# Substitutions in a minibinder against an Anaerovibrio uracil-DNA glycosylase family protein

The target was a protein from Anaerovibrio belonging to the uracil-DNA glycosylase family.

Target sequence: MAKFHETIKKCRECGIRKYQHPLVDNAPVGNKIIMFVDFVAPFIPSELVNENSAAFPVKKILEPLTRKWQYDGYEFYHTYMCKCLPLLDGIQRKPFKFELQACFTHLQDEIRTLKPQAVFLMGNSTYLTFLSFLRIPFRKWKGFYFEPYVHNKTPYIPITHPSLIVKNNMRNYDLYLDGLNNVLNRCINNK

The starting minibinder had 63 residues: MKTPEERHKAMSFAAKEFNKAWDKAGGIDQEFGKEFVDFAYKNVDSPNFEEMVKKFLKEYLSQ

Here is the predicted structure of the unmutated complex.
């Protein structure tokens, strides 16, 4: 199980590792796992490099939902489609699809090993890139979340990026979290 | 010589064109991808960079 974790930490496939090591969350130890996938690793100031909250800032936004499910024994694992930080002139640049494709094998290994009960795909870039690599037909996104898309018995749930909800409309924050909770209950508890 | 902002716009253009080619071809191999990045970095200051990008990708797609 921990082999994918060490493989990611040692990866040099992106060619851009020299700026920041690949970001990887703590490996879950149980079998009740819910996964969140973001698009590109953010820059982490060197004084914060050892802080999980700096590496995965959306965890704070999702805390009311995740705390509820953690009380019932669920663990949450966060990851990025692009785990390395692509820079040009010291500023983040857009990753190329071949770079995302190289990193995608790590995401496939994470999913295969962890066998999450549900996978959230955070934001349009994440959702469309993920489906493109799996050769799943694209669908237009409407609202905060879409109905789960089941692939190899795993439900994938496209969602509006949590940061956009906090940034643009805190009034919808409670509705957003309720929606995520409801779809999780449907996927995991058949409700 | 381009400013950092102009270089970032140029590289964003290169990424968009590469990703269009990637989608059209159903994938692009890693060696060509690395070649393209090297080409883009070496040529980003060129005044005709966008034309060079399109030509580079067109030759690949025509094979």
């Amino acid at each position: 199980m921990a082999k994918f974790h060490e493989t990611i930490k040692k990866c040099r496939e992106c060619g851009i590792r020299k700026y920041q090591h690949p970001l990887v969350d703590n490996a879950p130890v149980g079998n009740k796992i819910i996964m969140f996938v973001d698009f590109v690793a953010p820059f982490i100031p060197s004084e914060l490099v050892n802080e999980n909250s700096a590496a995965f800032p959306v965890k704070k936004i999702l805390e009311p939902l995740t705390r509820k499910w953690q009380y019932d024994g669920y663990e949450f694992y966060h990851t990025y489609m692009c785990k390395c930080l692509p820079l040009l002139d010291g500023i983040q640049r857009k990753p190329f699809k071949f770079e995302l494709q190289a990193c995608f094998t790590h995401l496939q290994d994470e999913i295969r090993t962890l066998k999450p009960q549900a996978v959230f795909l955070m934001g349009n870039s994440t959702y469309l890139t993920f489906l493109s690599f799996l050769r799943i037909p694209f669908r237009k996104w409407k609202g905060f979340y879409f109905e789960p898309y089941v692939h190899n018995k795993t439900p994938y749930i496209p969602i509006t990026h949590p940061s956009l909800i906090v940034k643009n409309n805190m009034r919808n924050y409670d509705l957003y979290l309720d929606g995520l909770n409801n779809v999780l209950n449907r996927c995991i508890n058949n409700k | 010589m381009k400013t950092p902002e102009e270089r970032h716009k140029a590289m964003s253009f290169a990424a968009k064109e590469f990703n269009k080619a990637w989608d059209k071809a159903g994938g692009i191999d890693q060696e060509f991808g690395k070649e393209f990045v090297d080409f883009a970095y070496k040529n980003v200051d060129s005044p005709n960079f966008e034309e060079m990008v399109k030509k580079f990708l067109k030759e690949y797609l025509s094979q």

The site centred on a target loop, L87 to F96, and the adjoining helical residues K97, F98 and Q101. The binder faced this mixture of charged and hydrophobic side chains with helices 1 and 2. All structures and effects here were computed by modelling and rating the interface, and none was measured. Each mutant was built from and compared with the best design so far, called the reference.

## S12->D

Binder S12, in helix 1, had no steady contact with the target. With aspartate there, predicted affinity was much higher. D12 lay against target K94, and binder H8 gained contact with target R93. A negative charge beside the lysine probably explained the gain. This mutant became the reference.

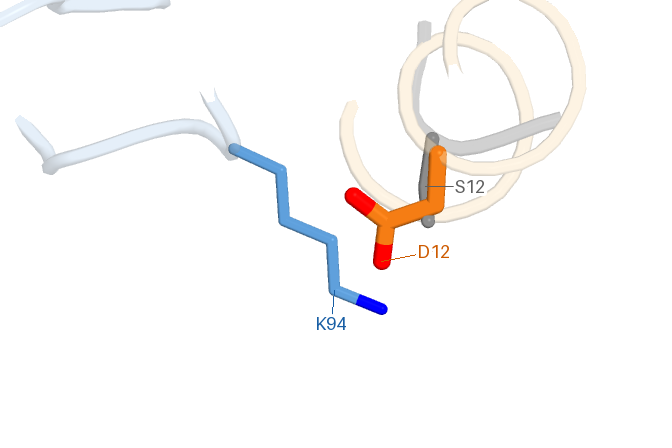
S12->D beside target K94, with the old side chain gray, the new one orange and target residues blue. These views use one predicted model apiece and draw its polar contacts as dashes; a bond that most other predictions lack is treated as absent in the text.

## W22->F/V37->A

Binder W22, in helix 1, touched target K97, F98, Q101 and F133 and hydrogen-bonded to Q101, while V37, in helix 2, met target F96 and F98. Shrinking both had a positive predicted effect. F22 and A37 kept the same neighbours, though the hydrogen bond disappeared. Smaller side chains may have let the helices settle better, but neither substitution could be credited alone. Both were carried forward.

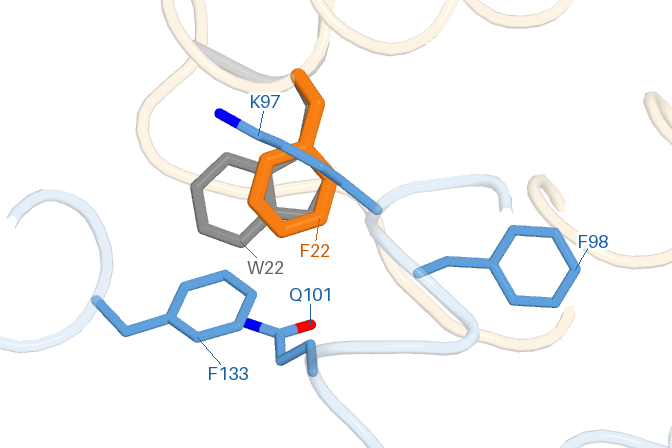
W22->F among target K97, F98, Q101 and F133.

## N19->Q/Q30->T

Both binder amides hydrogen-bonded to the target backbone, N19 from helix 1 to P95 and K97, and Q30 from helix 2 to F98. The predicted effect of replacing them was strongly negative, and the mutant could not be placed reliably on the target. Backbone hydrogen bonds demand precise reach, which either substitution might have upset.

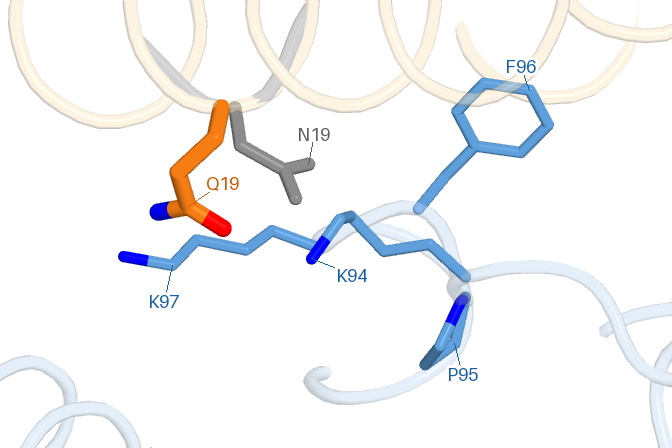
N19->Q laid onto the reference pose, near target K94, P95, F96 and K97.

## H8->R/F36->L

In helix 1, binder H8 hydrogen-bonded to the backbone of target L88 and touched L88 and I91. In helix 2, F36 rested on target F96. Predicted affinity was lower for the double mutant. R8 only grazed target I91 and Q92, and L36 met F98 instead of F96. The lost hydrogen bond, the lost aromatic pairing, or both could have been responsible.

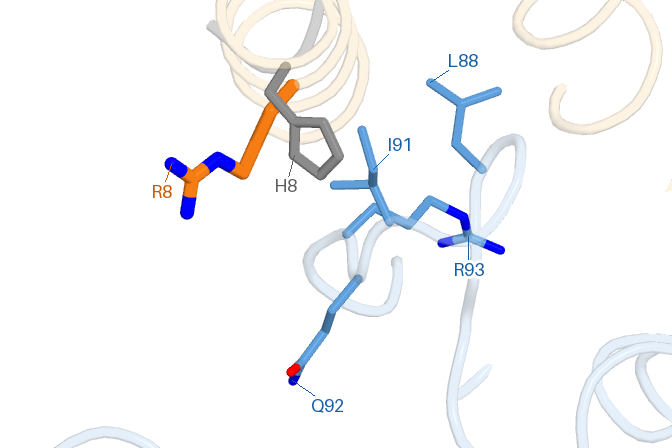
H8->R near target L88, I91, Q92 and R93.

## R7->F

Binder R7, early in helix 1, formed a salt bridge with target D89. Phenylalanine gave much lower predicted affinity. Its ring settled on target L88 and I91, while binder H8 lost its hold on both. The substitution apparently removed a charge pair and displaced a neighbour as well.

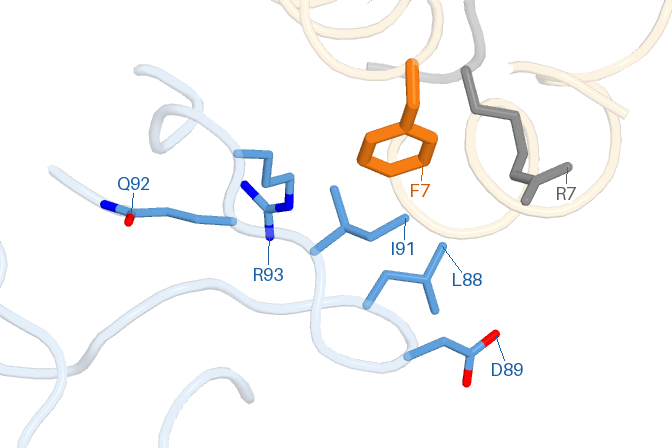
R7->F beside target L88, D89 and I91.

## K34->W

From helix 2, binder K34 hydrogen-bonded to the backbone of target E13 and touched C14 and F98. Tryptophan had a large negative predicted effect. It contacted E13 and F98 without that bond, and binder Y41 lost a hydrogen bond to target Y19. A slender chain with a polar tip seemed to suit this spot better than a bulky ring.

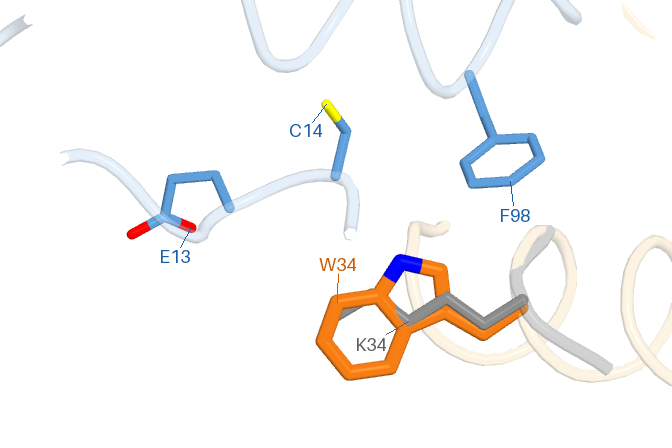
K34->W with target E13, C14 and F98.

## H8->F/F22->W

Binder H8 held target L88 and I91, and F22 sat among target K97, F98, Q101 and F133. Together these substitutions had a negative predicted effect. F8 shifted to target Q92 and R93, W22 lacked the F98 contact, and the salt bridge from binder R7 to target D89 was lost. The larger rings may have shifted helix 1, though their separate contributions were unresolved.

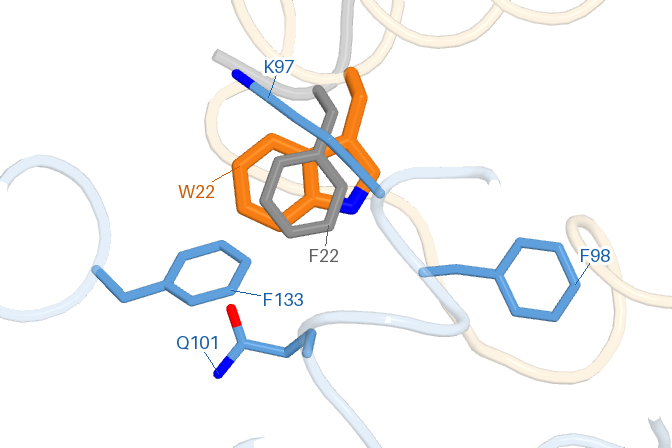
F22->W among target K97, F98, Q101 and F133.

## F18->Q/F36->Y

Binder F18, in helix 1, lay against target F96 and F98, and binder F36 also met F96. Predicted affinity was far lower when both became more polar. Y36 retained its contact, but Q18 merely brushed target F96, K97 and F98. Poorer burial of the target's two rings was a plausible cause, although the added tyrosine hydroxyl could also have contributed.

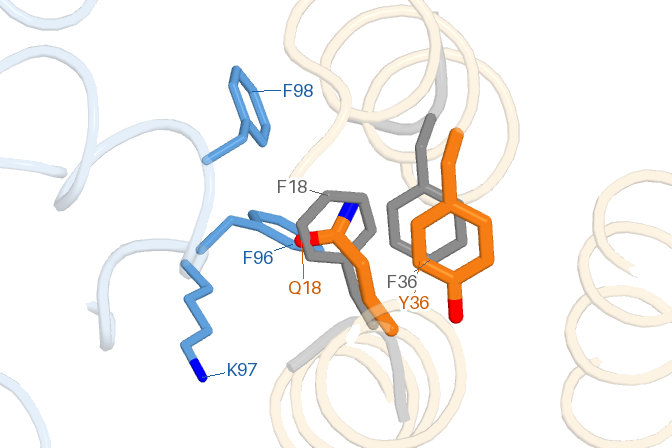
F18->Q/F36->Y near target F96, K97 and F98.

## A15->E/N19->D

Binder A15 touched target K94 and F96, one helical turn from N19 and its bonds to the target backbone. Introducing two acids had a strongly negative predicted effect. E15 touched only F96, and D19 kept the bond to target K97 but lost the one to P95. Binder Y41 also lost hydrogen bonds to target Y19 and L87. Partly burying charge beside an aromatic ring may have been costly.

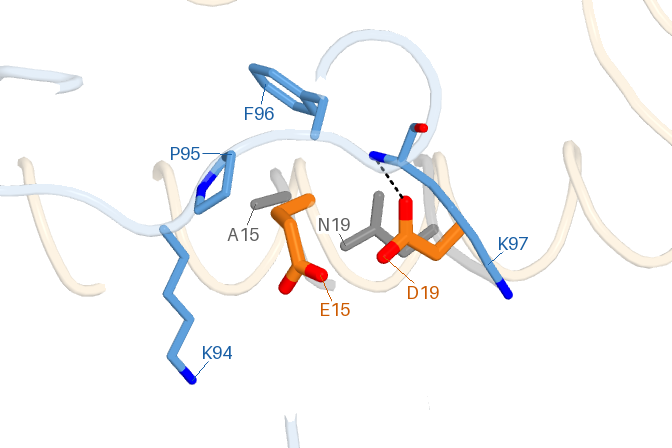
A15->E/N19->D along target K94, P95, F96 and K97.

## N19->E/D23->E

Binder N19 bonded to the backbone of target P95 and K97, while D23, further along helix 1, formed a salt bridge with K97. Two glutamates left predicted affinity essentially unchanged, and the reference was retained. E19 formed salt bridges with target K94 and K97, and E23 preserved the bridge to K97. The new charge pairs perhaps offset the lost backbone bonds, so a longer residue at 19 was not necessarily harmful.

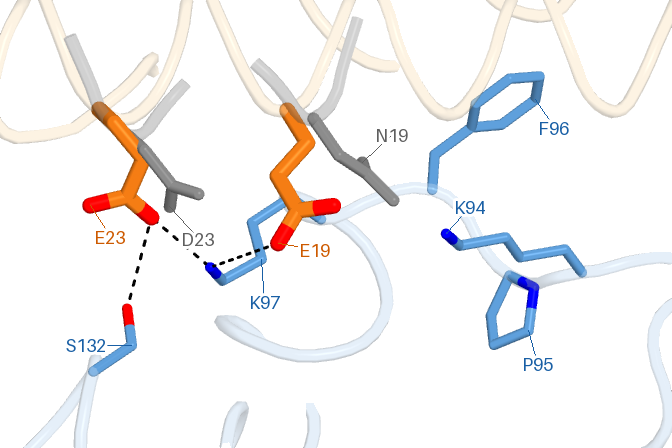
N19->E/D23->E near target K94, P95, F96, K97 and S132.

## R7->K

Binder R7 paired with target D89, and lysine conserved its charge. Predicted affinity came out much lower. K7 still bridged to D89, but binder A15 and K16 lost contact with target K94, and binder N19 with target F96. Arginine's reach and broad charged group may have mattered, yet the contacts did not explain so large a drop.

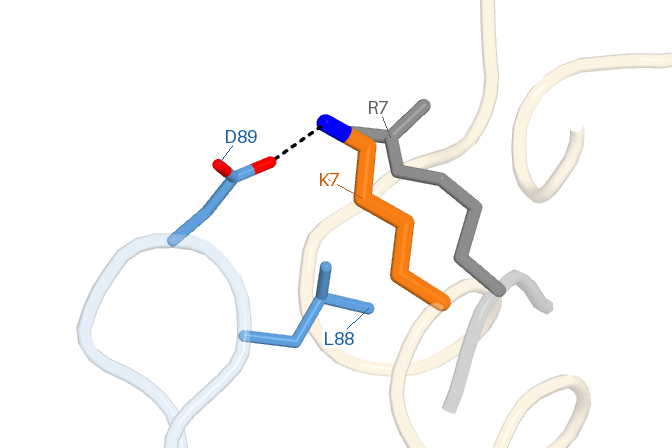
R7->K beside target L88 and D89.

## N19->W

Besides bonding to the target backbone, binder N19 fitted against target F96 and K97. For tryptophan, the predicted effect was strongly negative, and no dependable binding arrangement emerged. The rigid indole was probably too large, and could reproduce neither asparagine's hydrogen bonds nor glutamate's salt bridges.

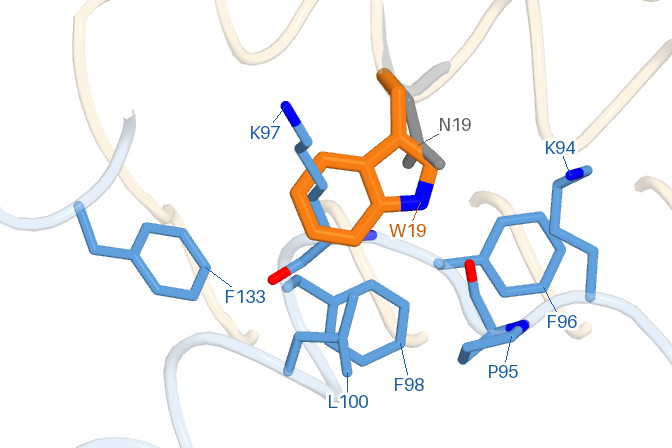
N19->W laid onto the reference pose, near target K94 to F98, L100 and F133.

## F22->Q

Binder F22 covered the patch formed by target K97, F98, Q101 and F133. Glutamine made predicted affinity far lower and left the binder's placement uncertain. Both phenylalanine and tryptophan had occupied this patch, suggesting that it needed a broad nonpolar face that glutamine lacked.

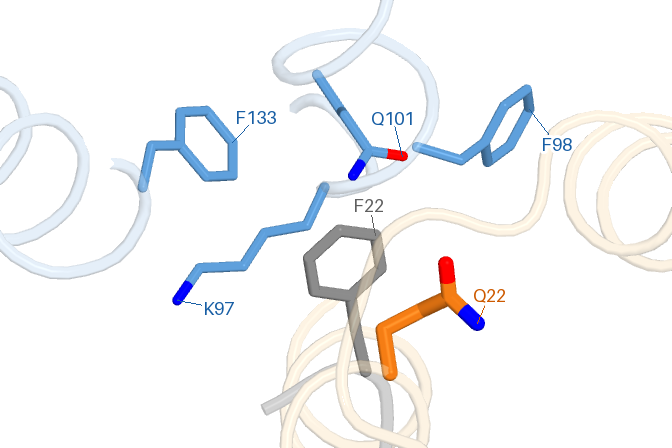
F22->Q laid onto the reference pose, among target K97, F98, Q101 and F133.

## A15->V

Binder A15 offered only a methyl group to target K94 and F96. The predicted effect of valine was positive. V15 touched the same residues, plausibly filling the space between the lysine chain and the ring more fully, without the charge that glutamate had brought. Some contacts elsewhere lapsed, including the bond from binder Y41 to target Y19. This mutant became the reference.

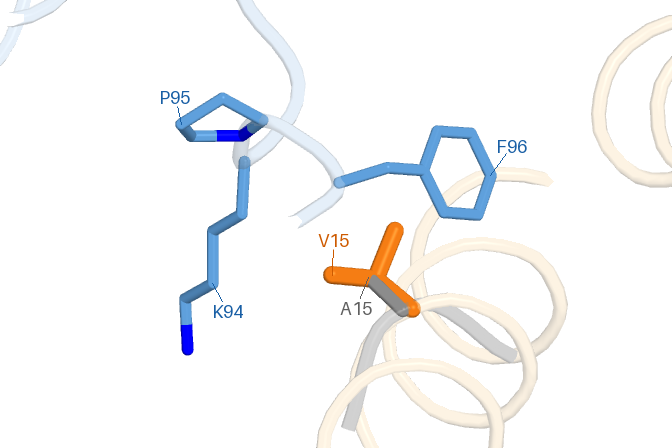
A15->V beside target K94, P95 and F96.

## F18->N/A37->L

Binder F18 and A37 approached target F96 and F98 from different helices. Lower predicted affinity followed their replacement. N18 and L37 each touched F96 but lost F98, and binder V15 lost target K94. The larger leucine apparently could not make up for the missing ring, although neither change was tested alone.

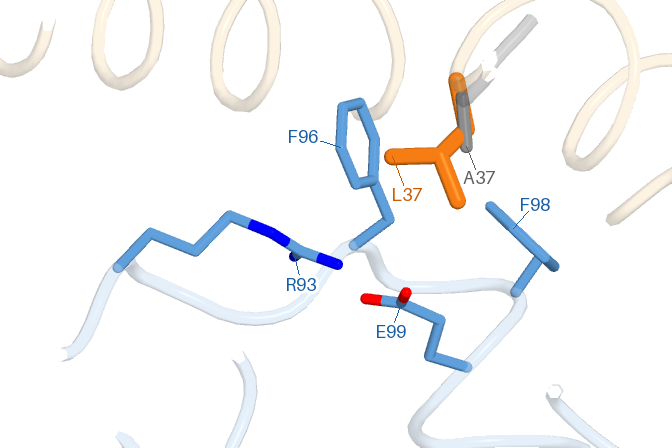
A37->L near target R93, F96, F98 and E99.

## H8->F

In this reference, binder H8 hydrogen-bonded to the backbone of target L88 and touched L88, I91 and R93. The predicted effect of phenylalanine alone was roughly neutral, and the reference stood. F8 rested on target I91 and Q92, where nonpolar contact may have compensated for the bond. This hinted that the earlier loss with H8->F/F22->W involved the tryptophan, although the reference had since changed.

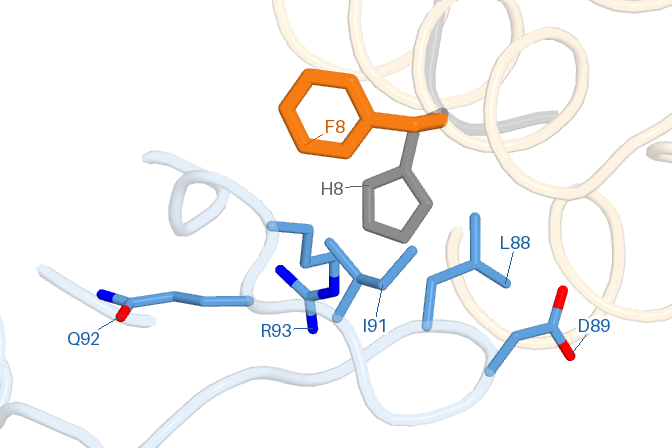
H8->F near target L88, I91, Q92 and R93.

## The final design and what the target favored

The best design carried S12->D/A15->V/W22->F/V37->A. Its interface was modelled with confidence, and its predicted affinity was much higher than that of the starting design.

Final sequence: MKTPEERHKAMDFAVKEFNKAFDKAGGIDQEFGKEFADFAYKNVDSPNFEEMVKKFLKEYLSQ

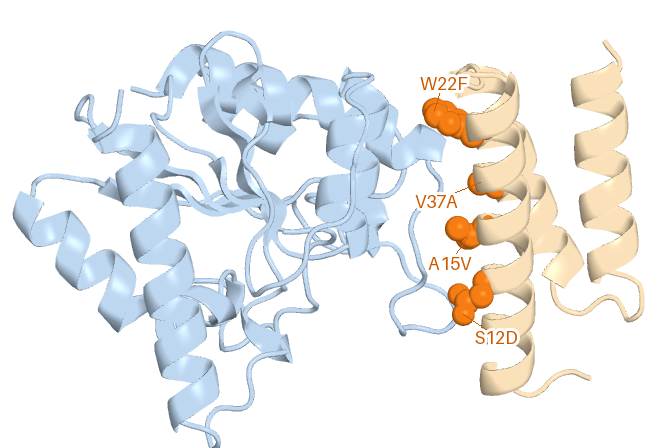
The final complex, with the target pale blue, the binder pale orange and side chains that differ from the start as orange spheres.

The predictions favored a hydrophobic centre around target F96 and F98, built from binder V15, F18, F22, F36 and A37. Valine was preferred to alanine at 15, and phenylalanine to glutamine at 22. Support for F18, F36 and a small residue at 37 came only from paired substitutions.

Around that centre, the predictions favored specific polar partners: aspartate at binder position 12 beside target K94, arginine at 7 for target D89, and lysine at 34 for the backbone of target E13. Binder N19, Q30 and Y41 supplied further backbone bonds, and an acid at 23 paired with target K97. Phenylalanine at 8 was tolerated, as were glutamates at 19 and 23 together. The changes to avoid, by these predictions, were polar or charged residues in the hydrophobic centre, tryptophan at 19 or 34, and replacement of R7, even by lysine.